# Substitutions in a minibinder against an Arenibacter beta-lactamase-inhibitor-like, PepSY-like protein

Target sequence: MKYSYVTLMLLLLLGPNCYSQAKLEREHRIQKSQFPSINMDHLPMENTKNIRYYREIDTSKITYTLKFRKGKMHYHLDYNEKGTLQNTGFIVKEIDIPTDTYAQIRSVLNANFEKIKIKYIQQRYLGSSENVLKNTFQNLMLPSNTYKVMFRGKKVDQREDYFAIFNAEGYLIKTTTALPANYDRVLY

Starting binder sequence: MKDKEYYKKEIKKIFKELEKIAPDINEEKSKNKKGILKHSYKSAFRQLKRLLNNIEGTDYDEENIEIIFKQAEKAKKKLKKLKEIRLKLKK

Co-folded model of the target and the binder:
């Protein structure tokens, strides 16, 4: 795997051009007619506002995201290209997260960054089971929840935006660098 | 039998206990201690409000009832911890 480091280094050195390619893989707003057919039977769409449709194309898959506000909650529903639900969620504040879970999240972030500023947090429900939507709209706090944290982190003299995903106990599942500010416009 | 009304009643009892703590937090002189207590109080209040709103909804299955009960029991523990911190701070 030594050649993997050289290949990765060359891709990073081509960063300005690769940077443009990375933006092409981000969420793009689309028309409703371009969204796959989905099962509407369990979607409590009454009193929803700001309904928006997005498509994201990654190297290996296409994700379709439905975003809307219902009451004070900002929801997202992710579907595959066949219209099968993949995950759901909504925006939460730190005080909406179980205290032990949030403390662990902060501990992990503080161990890896000199300074952090949390921008937003999503409480997420994974899977395609028929109960995922009911659990989501009931806003249940489940052992199977994950939390996706958008934050700005300082390492040495560099400040960048990141996404980090944590399980319901606050242990890190995944970290990735987030795109610049124009990415935030497609999230909510 | 543990039903919707049982859990609603339990959560409301916890709200009443939580309200008894608010005056002590407002009287705390130390900024740092007061901040800690306020955060814990707000967190407990927000999570109880979510639980109560969900219980008053009509769309949940039997598995969700048991999850709501577990969340209510965790809220009791959080309230107990908050009371213990309050006693330490008042000493």
């Amino acid at each position: 795997m030594k050649y993997s480091y050289v290949t990765l280094m060359l891709l990073l050195l081509l960063g300005p051009n690769c940077y443009s390619q990375a933006k092409l893989e981000r969420e793009h707003r689309i028309q409703k007619s371009q969204f796959p057919s989905i099962n509407m039977d369990h979607l409590p769409m009454e009193n929803t506002k700001n309904i928006r449709y997005y498509r994201e194309i990654d190297t290996s898959k296409i994700t379709y995201t439905l975003k809307f506000r219902k009451g004070k909650m900002h929801y997202h529903l992710d579907y595959n290209e066949k219209g099968t639900l993949q995950n759901t969620g909504f925006i939460v504040k730190e005080i909406d997260i179980p205290t032990d879970t949030y403390a662990q999240i902060r501990s992990v972030l503080n161990a890896n960054f000199e300074k952090i500023k949390i921008k937003y947090i999503q409480q997420r429900y994974l899977g395609s089971s028929e109960n995922v939507l009911k659990n989501t709209f009931q806003n249940l706090m489940l052992p199977s929840n994950t939390y996706k944290v958008m934050f700005r982190g300082k390492k040495v003299d560099q400040r960048e935006d990141y996404f980090a995903i944590f399980n319901a106990e606050g242990y890190l599942i995944k970290t990735t660098t987030a795109l610049p500010a124009n990415y935030d416009r497609v999230l909510y | 039998m543990k039903d919707k009304e049982y859990y609603k009643k339990e959560i409301k009892k916890i709200f009443k206990e939580l309200e008894k703590i608010a005056p002590d937090i407002n009287e705390e002189k130390s900024k740092n201690k007061k901040g800690i207590l306020k955060h814990s109080y707000k967190s407990a209040f927000r999570q109880l409000k979510r639980l109560l709103n969900n219980i008053e909804g009509t769309d949940y299955d039997e598995e969700n009832i048991e999850i709501i009960f577990k969340q209510a029991e965790k809220a009791k523990k959080k309230l107990k911890k908050l009371k213990e911190i309050r006693l330490k701070l008042k000493k």

All structures and binding effects described here are computed predictions, not measurements.

## Trial 1: His39Tyr, Gly57Ile, Asn64Thr, Ile67Tyr

In the starting binder, His39 (helix 2) grazes target Glu94 and Ile95, and loop residue Gly57 makes no stable contact. On helix 3, Asn64 hydrogen-bonds to target Asn135 and Gln138 and touches Leu140, while Ile67 meets target Leu142.

Predicted binding is improved, and this variant becomes the parent, the design on which further substitutions are made. The pose shifts. Tyr39 hydrogen-bonds to target Glu94 and rests on Ile95, Ile57 meets target Gln138, and Tyr67 covers target Met141, Leu142 and Pro143. Thr64 only brushes target Leu142. Broader nonpolar coverage may outweigh the lost Asn64 bonds, although no substitution is isolated.

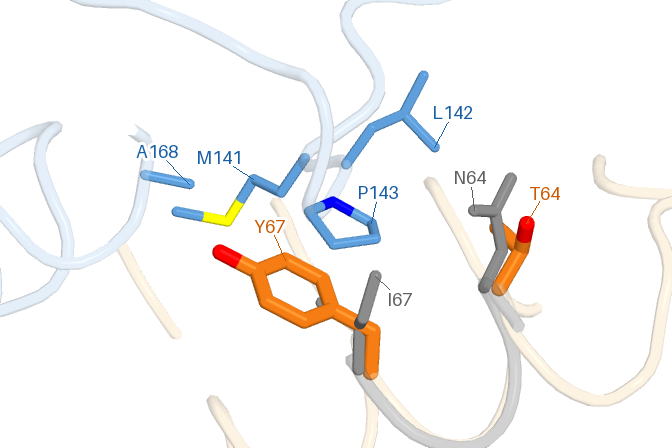
Ile67Tyr and Asn64Thr near target Met141, Leu142 and Pro143, with the old binder superposed on the new pose (old side chains gray, new ones orange, target residues blue). These views use one predicted model apiece and draw its polar contacts as dashes; the discussion ignores those that don't recur across predictions.

## Trial 2: Tyr39Ser, Arg50Gly, Asp59Ile, Lys78Glu

Tyr39 contacts target Glu94 and Ile95. Arg50 (helix 2) hydrogen-bonds to target Asp96, Gln123 and Asn139 and lies against Met141. Loop residue Asp59 forms a salt bridge with target Lys134, and Lys78 (helix 3) hydrogen-bonds to target Thr99.

Predicted affinity is much lower, and the parent is kept. No reliable pose emerges, so the new contacts are unknown. Removing two large side chains and a charge pair together is a plausible cause.

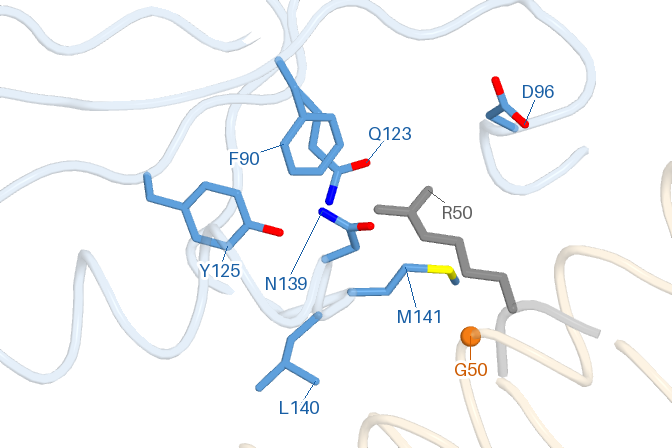
Arg50Gly near target Asp96, Gln123, Asn139 and Met141.

## Trial 3: Gln47Lys, Lys74His, Lys78Leu

Gln47 (helix 2) hydrogen-bonds to the target backbone at Ile95 and Ile97. Lys74 (helix 3) pairs with target Asp100, and Lys78 bonds to target Thr99.

The set is computed to be strongly unfavorable and is discarded. The binder cannot be placed with confidence. Histidine, being shorter and mostly neutral, may fail to keep the salt bridge, and leucine's side chain cannot hydrogen-bond.

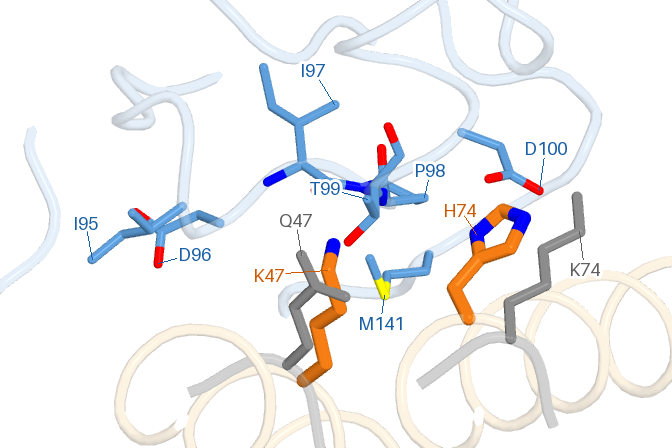
Gln47Lys and Lys74His near target Ile95, Ile97 and Asp100, with the variant superposed on the parent's pose.

## Trial 4: Arg50Asn, Lys74Arg

The parent's Arg50 reaches target Asp96, Gln123, Asn139 and Met141, and its Lys74 pairs with target Asp100.

Predicted binding is greatly reduced, so the parent stands. The pose is uncertain. Arginine preserves the charge at 74, which casts suspicion on the short, polar Asn50, but the effects cannot be separated.

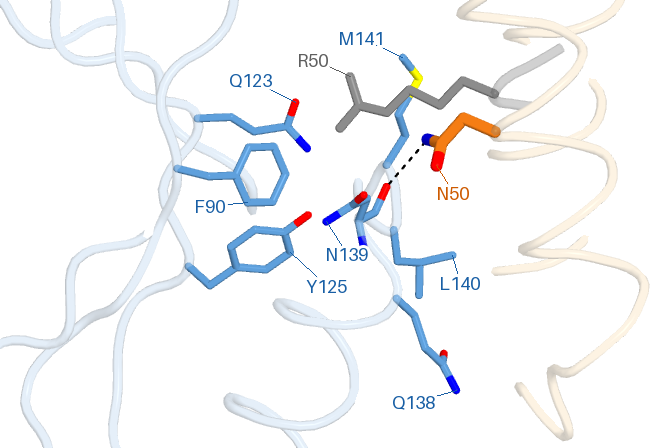
Arg50Asn near target Gln123, Asn139 and Met141.

## Trial 5: Ile57Phe, Tyr67His

Ile57 rests on target Gln138, and Tyr67 spans target Met141, Leu142 and Pro143.

The predicted effect is strongly negative, and neither substitution is kept. No dependable pose is found. The smaller, more polar histidine may cover this hydrophobic patch poorly, or phenylalanine may not fit at 57.

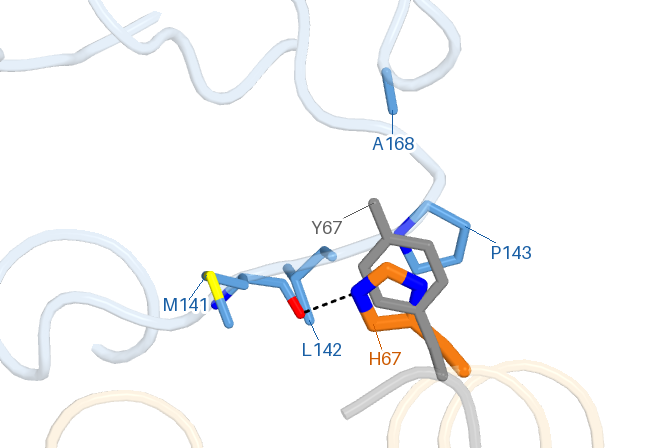
Tyr67His near target Met141, Leu142 and Pro143.

## Trial 6: Arg46His, Tyr67Leu

Arg46 (helix 2) lies along target Ile95 and forms a salt bridge with Asp96. Tyr67 covers target Met141 through Pro143.

This pair is predicted to be very harmful and is dropped. The binder's placement is unresolved. Histidine probably gives up the salt bridge, while leucine offers less surface than tyrosine.

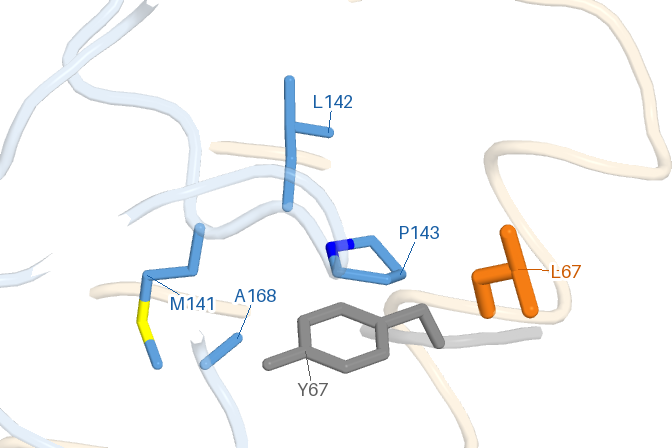
Tyr67Leu near target Met141, Leu142 and Pro143.

## Trial 7: Ile21Leu, Tyr60Leu

Neither Ile21 (helix 1) nor loop residue Tyr60 touches the target consistently.

Predicted affinity is much higher, and the variant becomes the parent. Leu60 now packs against target Leu140, as does binder Thr64, while Leu21 stays out of contact. This small hydrophobic cluster is the likeliest explanation, though an indirect effect of Leu21 remains possible.

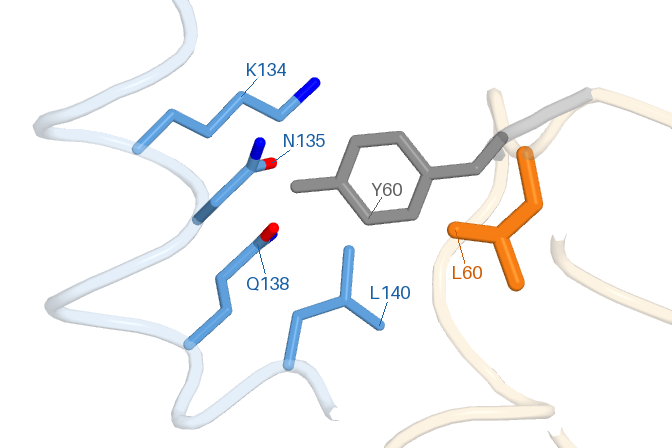
Tyr60Leu near target Lys134, Asn135, Gln138 and Leu140.

## Trial 8: Tyr39Phe, Gln47His, Arg50Thr, Lys78Glu

In this parent, Tyr39 touches target Ile95, and Gln47 bonds to the target backbone at Ile95 and Ile97. Arg50 contacts target Asp96, Gln123, Asn139 and Met141, and Lys78 bonds to target Thr99.

Predicted binding is essentially unchanged, and the parent is retained. Phe39 meets target Glu94 and Ile95. Thr50 and Glu78 lose their hydrogen bonds but still touch target Met141 and Thr99, respectively. His47 bonds to the target backbone at Asp96 and Ile97 and packs against both residues and Pro98, which may compensate. Arg50 and Lys78 thus appear replaceable in this combination.

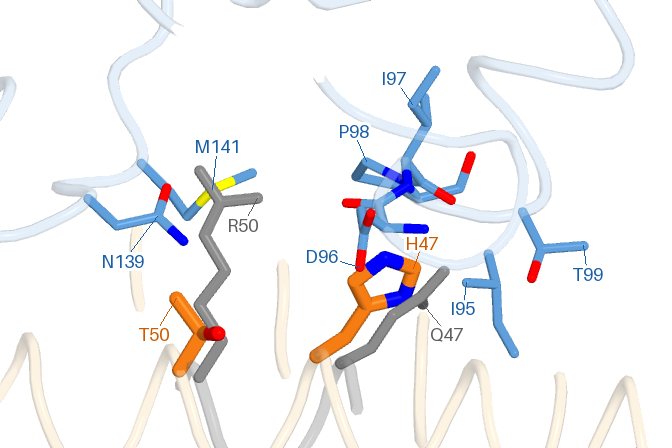
Arg50Thr and Gln47His near target Asp96, Ile97, Pro98 and Met141.

## Trial 9: Arg50Ile, Tyr67Thr

Arg50 bonds to target Asp96, Gln123 and Asn139 and touches Met141. Tyr67 lies across target Met141 through Pro143.

Predicted affinity falls sharply, and the variant is set aside. Ile50 keeps only target Met141, Thr67 keeps only target Pro143, and binder Gln71 loses target Met141. Since Thr50 gives up the same bonds in trial 8, the damage may reflect thinner coverage at 67 or the absence of His47.

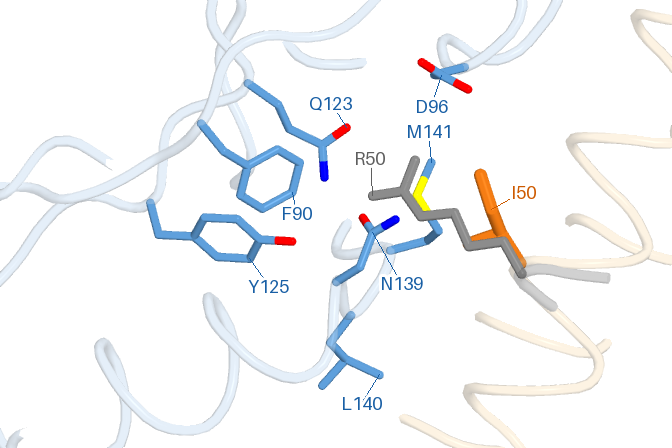
Arg50Ile near target Asp96, Gln123, Asn139 and Met141.

## Trial 10: Tyr39Trp, Asp59Asn, Tyr67Leu, Gln71Asp

Tyr39 touches target Ile95, and Asp59 pairs with target Lys134. Tyr67 and Gln71 (helix 3) both meet target Met141, with Tyr67 extending to Leu142 and Pro143.

The combination is computed to be highly unfavorable and is not adopted. No trustworthy pose results. Possible causes include the neutralized Asp59, a carboxylate near target Met141, and Leu67, which also appears in trial 6.

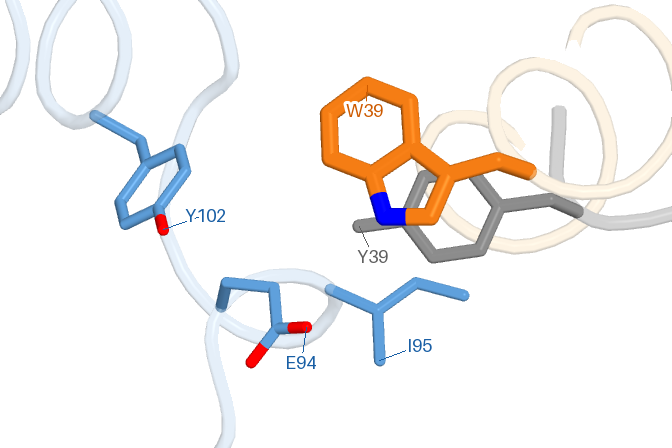
Tyr39Trp near target Glu94, Ile95 and Tyr102.

## Trial 11: Tyr39Glu, Tyr67Glu

The two tyrosines rest on nonpolar target surfaces, Tyr39 on Ile95 and Tyr67 on Met141 through Pro143.

Predicted binding is severely reduced, leaving the parent in place. The pose is again undetermined. Burying glutamate against hydrophobic groups is costly, and Glu39 may also be repelled by target Glu94.

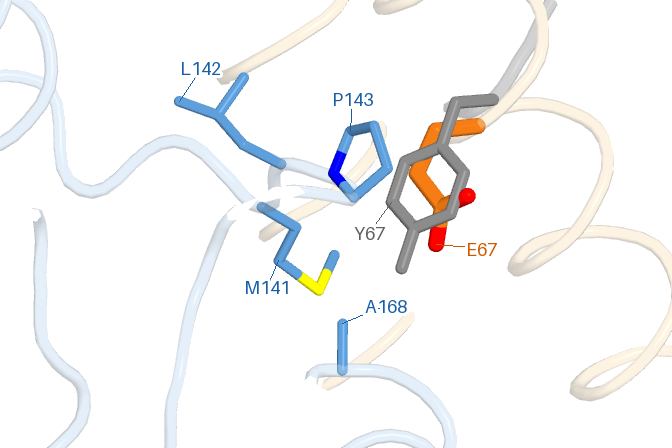
Tyr67Glu near target Met141, Leu142 and Pro143.

## Trial 12: Glu28Ile, Ser43Asn

Loop residue Glu28 has no lasting target contact, and Ser43 (helix 2) touches target Ile95.

The predicted effect is positive, and both substitutions enter the parent. Asn43 hydrogen-bonds to target Thr99 and to the backbone of Ile95 and Ile97. Binder Gln47 moves from those backbone sites to target Asp96 and Pro98. Ile28 makes no stable contact, so the gain probably comes from the amide at 43 reaching polar groups that serine misses.

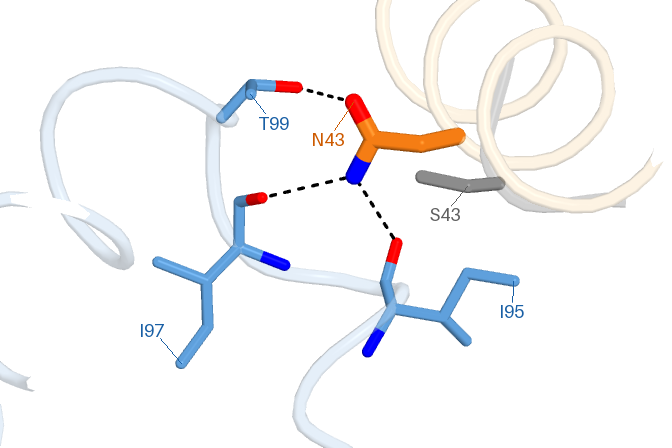
Ser43Asn near target Ile95, Ile97 and Thr99.

## Trial 13: Arg46Gly, Leu60Gln

Arg46 contacts target Ile95 and pairs with Asp96, while Leu60 sits against target Leu140.

Predicted affinity is lower, and the parent is kept. Gly46 loses hold of the target. Gln60 still touches target Leu140, but binder Thr64 no longer does. Either the missing salt bridge or a looser hydrophobic cluster could be responsible, and glycine may also weaken the helix.

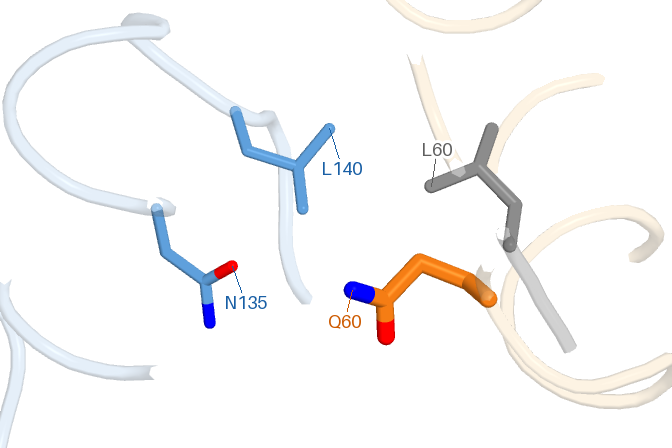
Leu60Gln near target Asn135 and Leu140.

## Trial 14: Asn43Gly, Thr58His, Tyr67Trp

Asn43 bonds to target Ile95, Ile97 and Thr99. Loop residue Thr58 grazes target Lys134, and Tyr67 covers target Met141 through Pro143.

The set is predicted to be very harmful and is discarded. Gly43 only skims target Ile95, whereas His58 gains target Lys134, Gln138 and Leu140, and Trp67 keeps the tyrosine's partners. The lost Asn43 bonds and a glycine within helix 2 are plausible causes, though a poor tryptophan fit is not excluded.

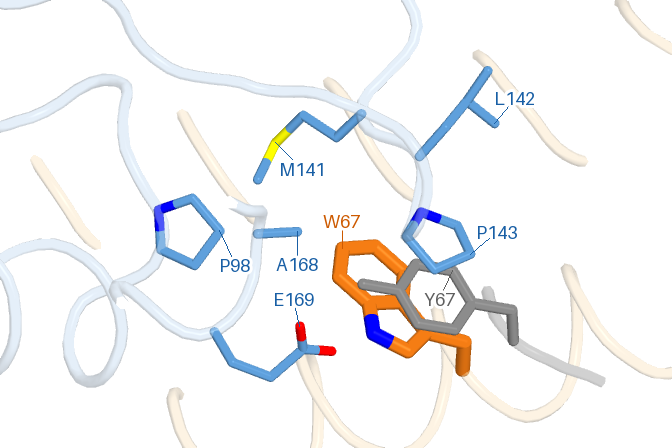
Tyr67Trp near target Met141, Leu142 and Pro143.

## Trial 15: Asn43Asp, Arg46Lys, Leu51Phe, Gln71Tyr

Asn43 bonds to target Ile95, Ile97 and Thr99, and Arg46 contacts target Ile95 and Asp96. Leu51 (helix 2) and Gln71 both touch target Met141.

The predicted effect is strongly negative, so the parent stands. Lys46 and Phe51 keep their predecessors' contacts, and Tyr71 moves to target Pro98. Asp43 touches target Ile95 but forms no hydrogen bonds. Unlike asparagine, a carboxylate cannot donate to backbone carbonyls, which may explain part of the loss.

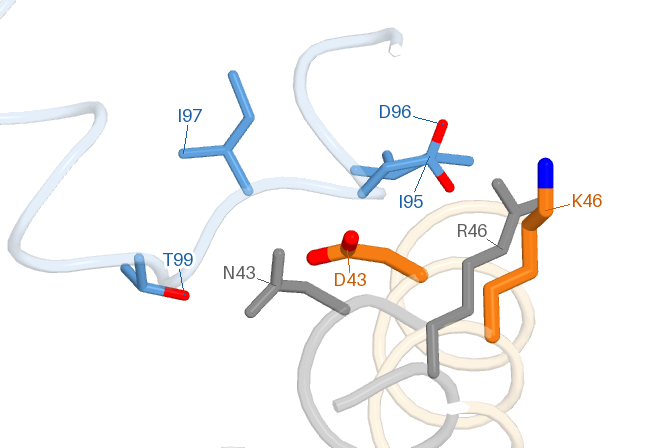
Asn43Asp and Arg46Lys near target Ile95, Asp96, Ile97 and Thr99.

## Trial 16: Glu27Lys, Ser40Leu, Leu51Ile

Glu27 (helix 1) and Ser40 (helix 2) make no consistent target contact, and Leu51 touches target Met141.

Predicted binding is improved, and all three substitutions are kept. Lys27 stays out of contact, Leu40 brushes target Thr99, and Ile51 retains target Met141. Binder Tyr39 and Asn43 now pack against target Thr99, although Asn43 loses its bond to it. These modest changes do not clearly explain the gain.

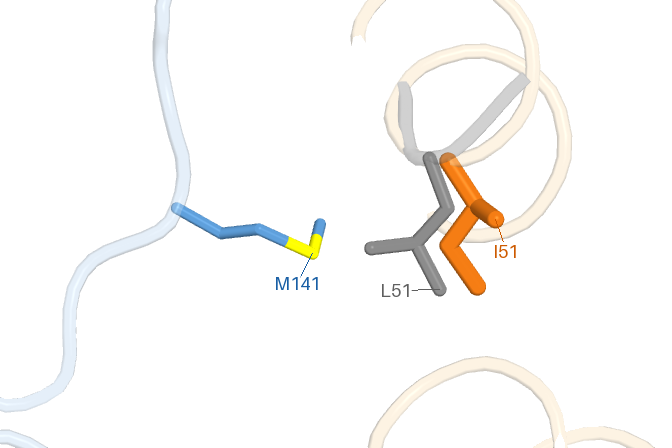
Leu51Ile beside target Met141.

## Final design

The best design carries the substitutions of trials 1, 7, 12 and 16. Its predicted binding is far better than that of the starting binder, and its interface is modelled with confidence.

Final binder sequence: MKDKEYYKKEIKKIFKELEKLAPDINKIKSKNKKGILKYLYKNAFRQLKRILNNIEITDLDEETIEYIFKQAEKAKKKLKKLKEIRLKLKK

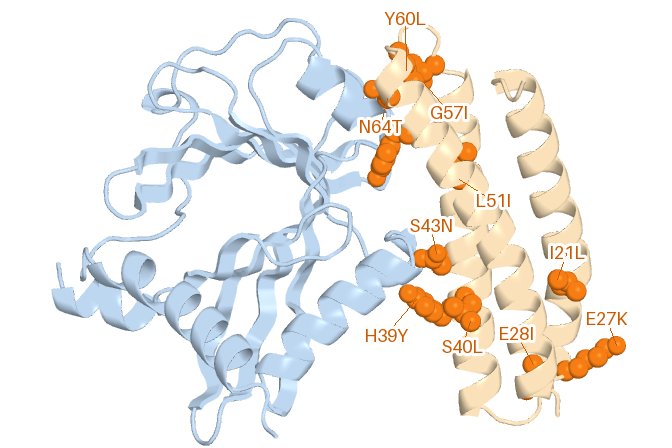
The final complex, with the target pale blue, the binder pale orange and side chains that differ from the start shown as orange spheres.

## What the predictions favor

Because every trial combines substitutions, preferences at single positions are inferences. The predictions favor nonpolar coverage of the target loop from Leu140 to Pro143. Binder Leu60 and Thr64 meet target Leu140, while Ile51, Ile68 and Gln71 surround target Met141, and Tyr67 spans Met141 through Pro143. Every variant that replaces Tyr67 has much lower predicted affinity, even with tryptophan.

Along target Glu94 to Thr99, the predictions favor tyrosine or phenylalanine at binder position 39, a neutral amide at 43, a positive side chain at 46 facing target Asp96, and glutamine or histidine at 47 for backbone bonds. Binder Arg50 and Asn54 bond to the target backbone around Asn139, although threonine at 50 is tolerated in a variant containing His47. In the final model, binder Lys74 and Lys78 pair with target Glu169 and Asp100, respectively.

The predictions argue against glycine at contact positions in helix 2, acidic residues at binder positions 39, 43 and 67, and less coverage of the target's hydrophobic loop.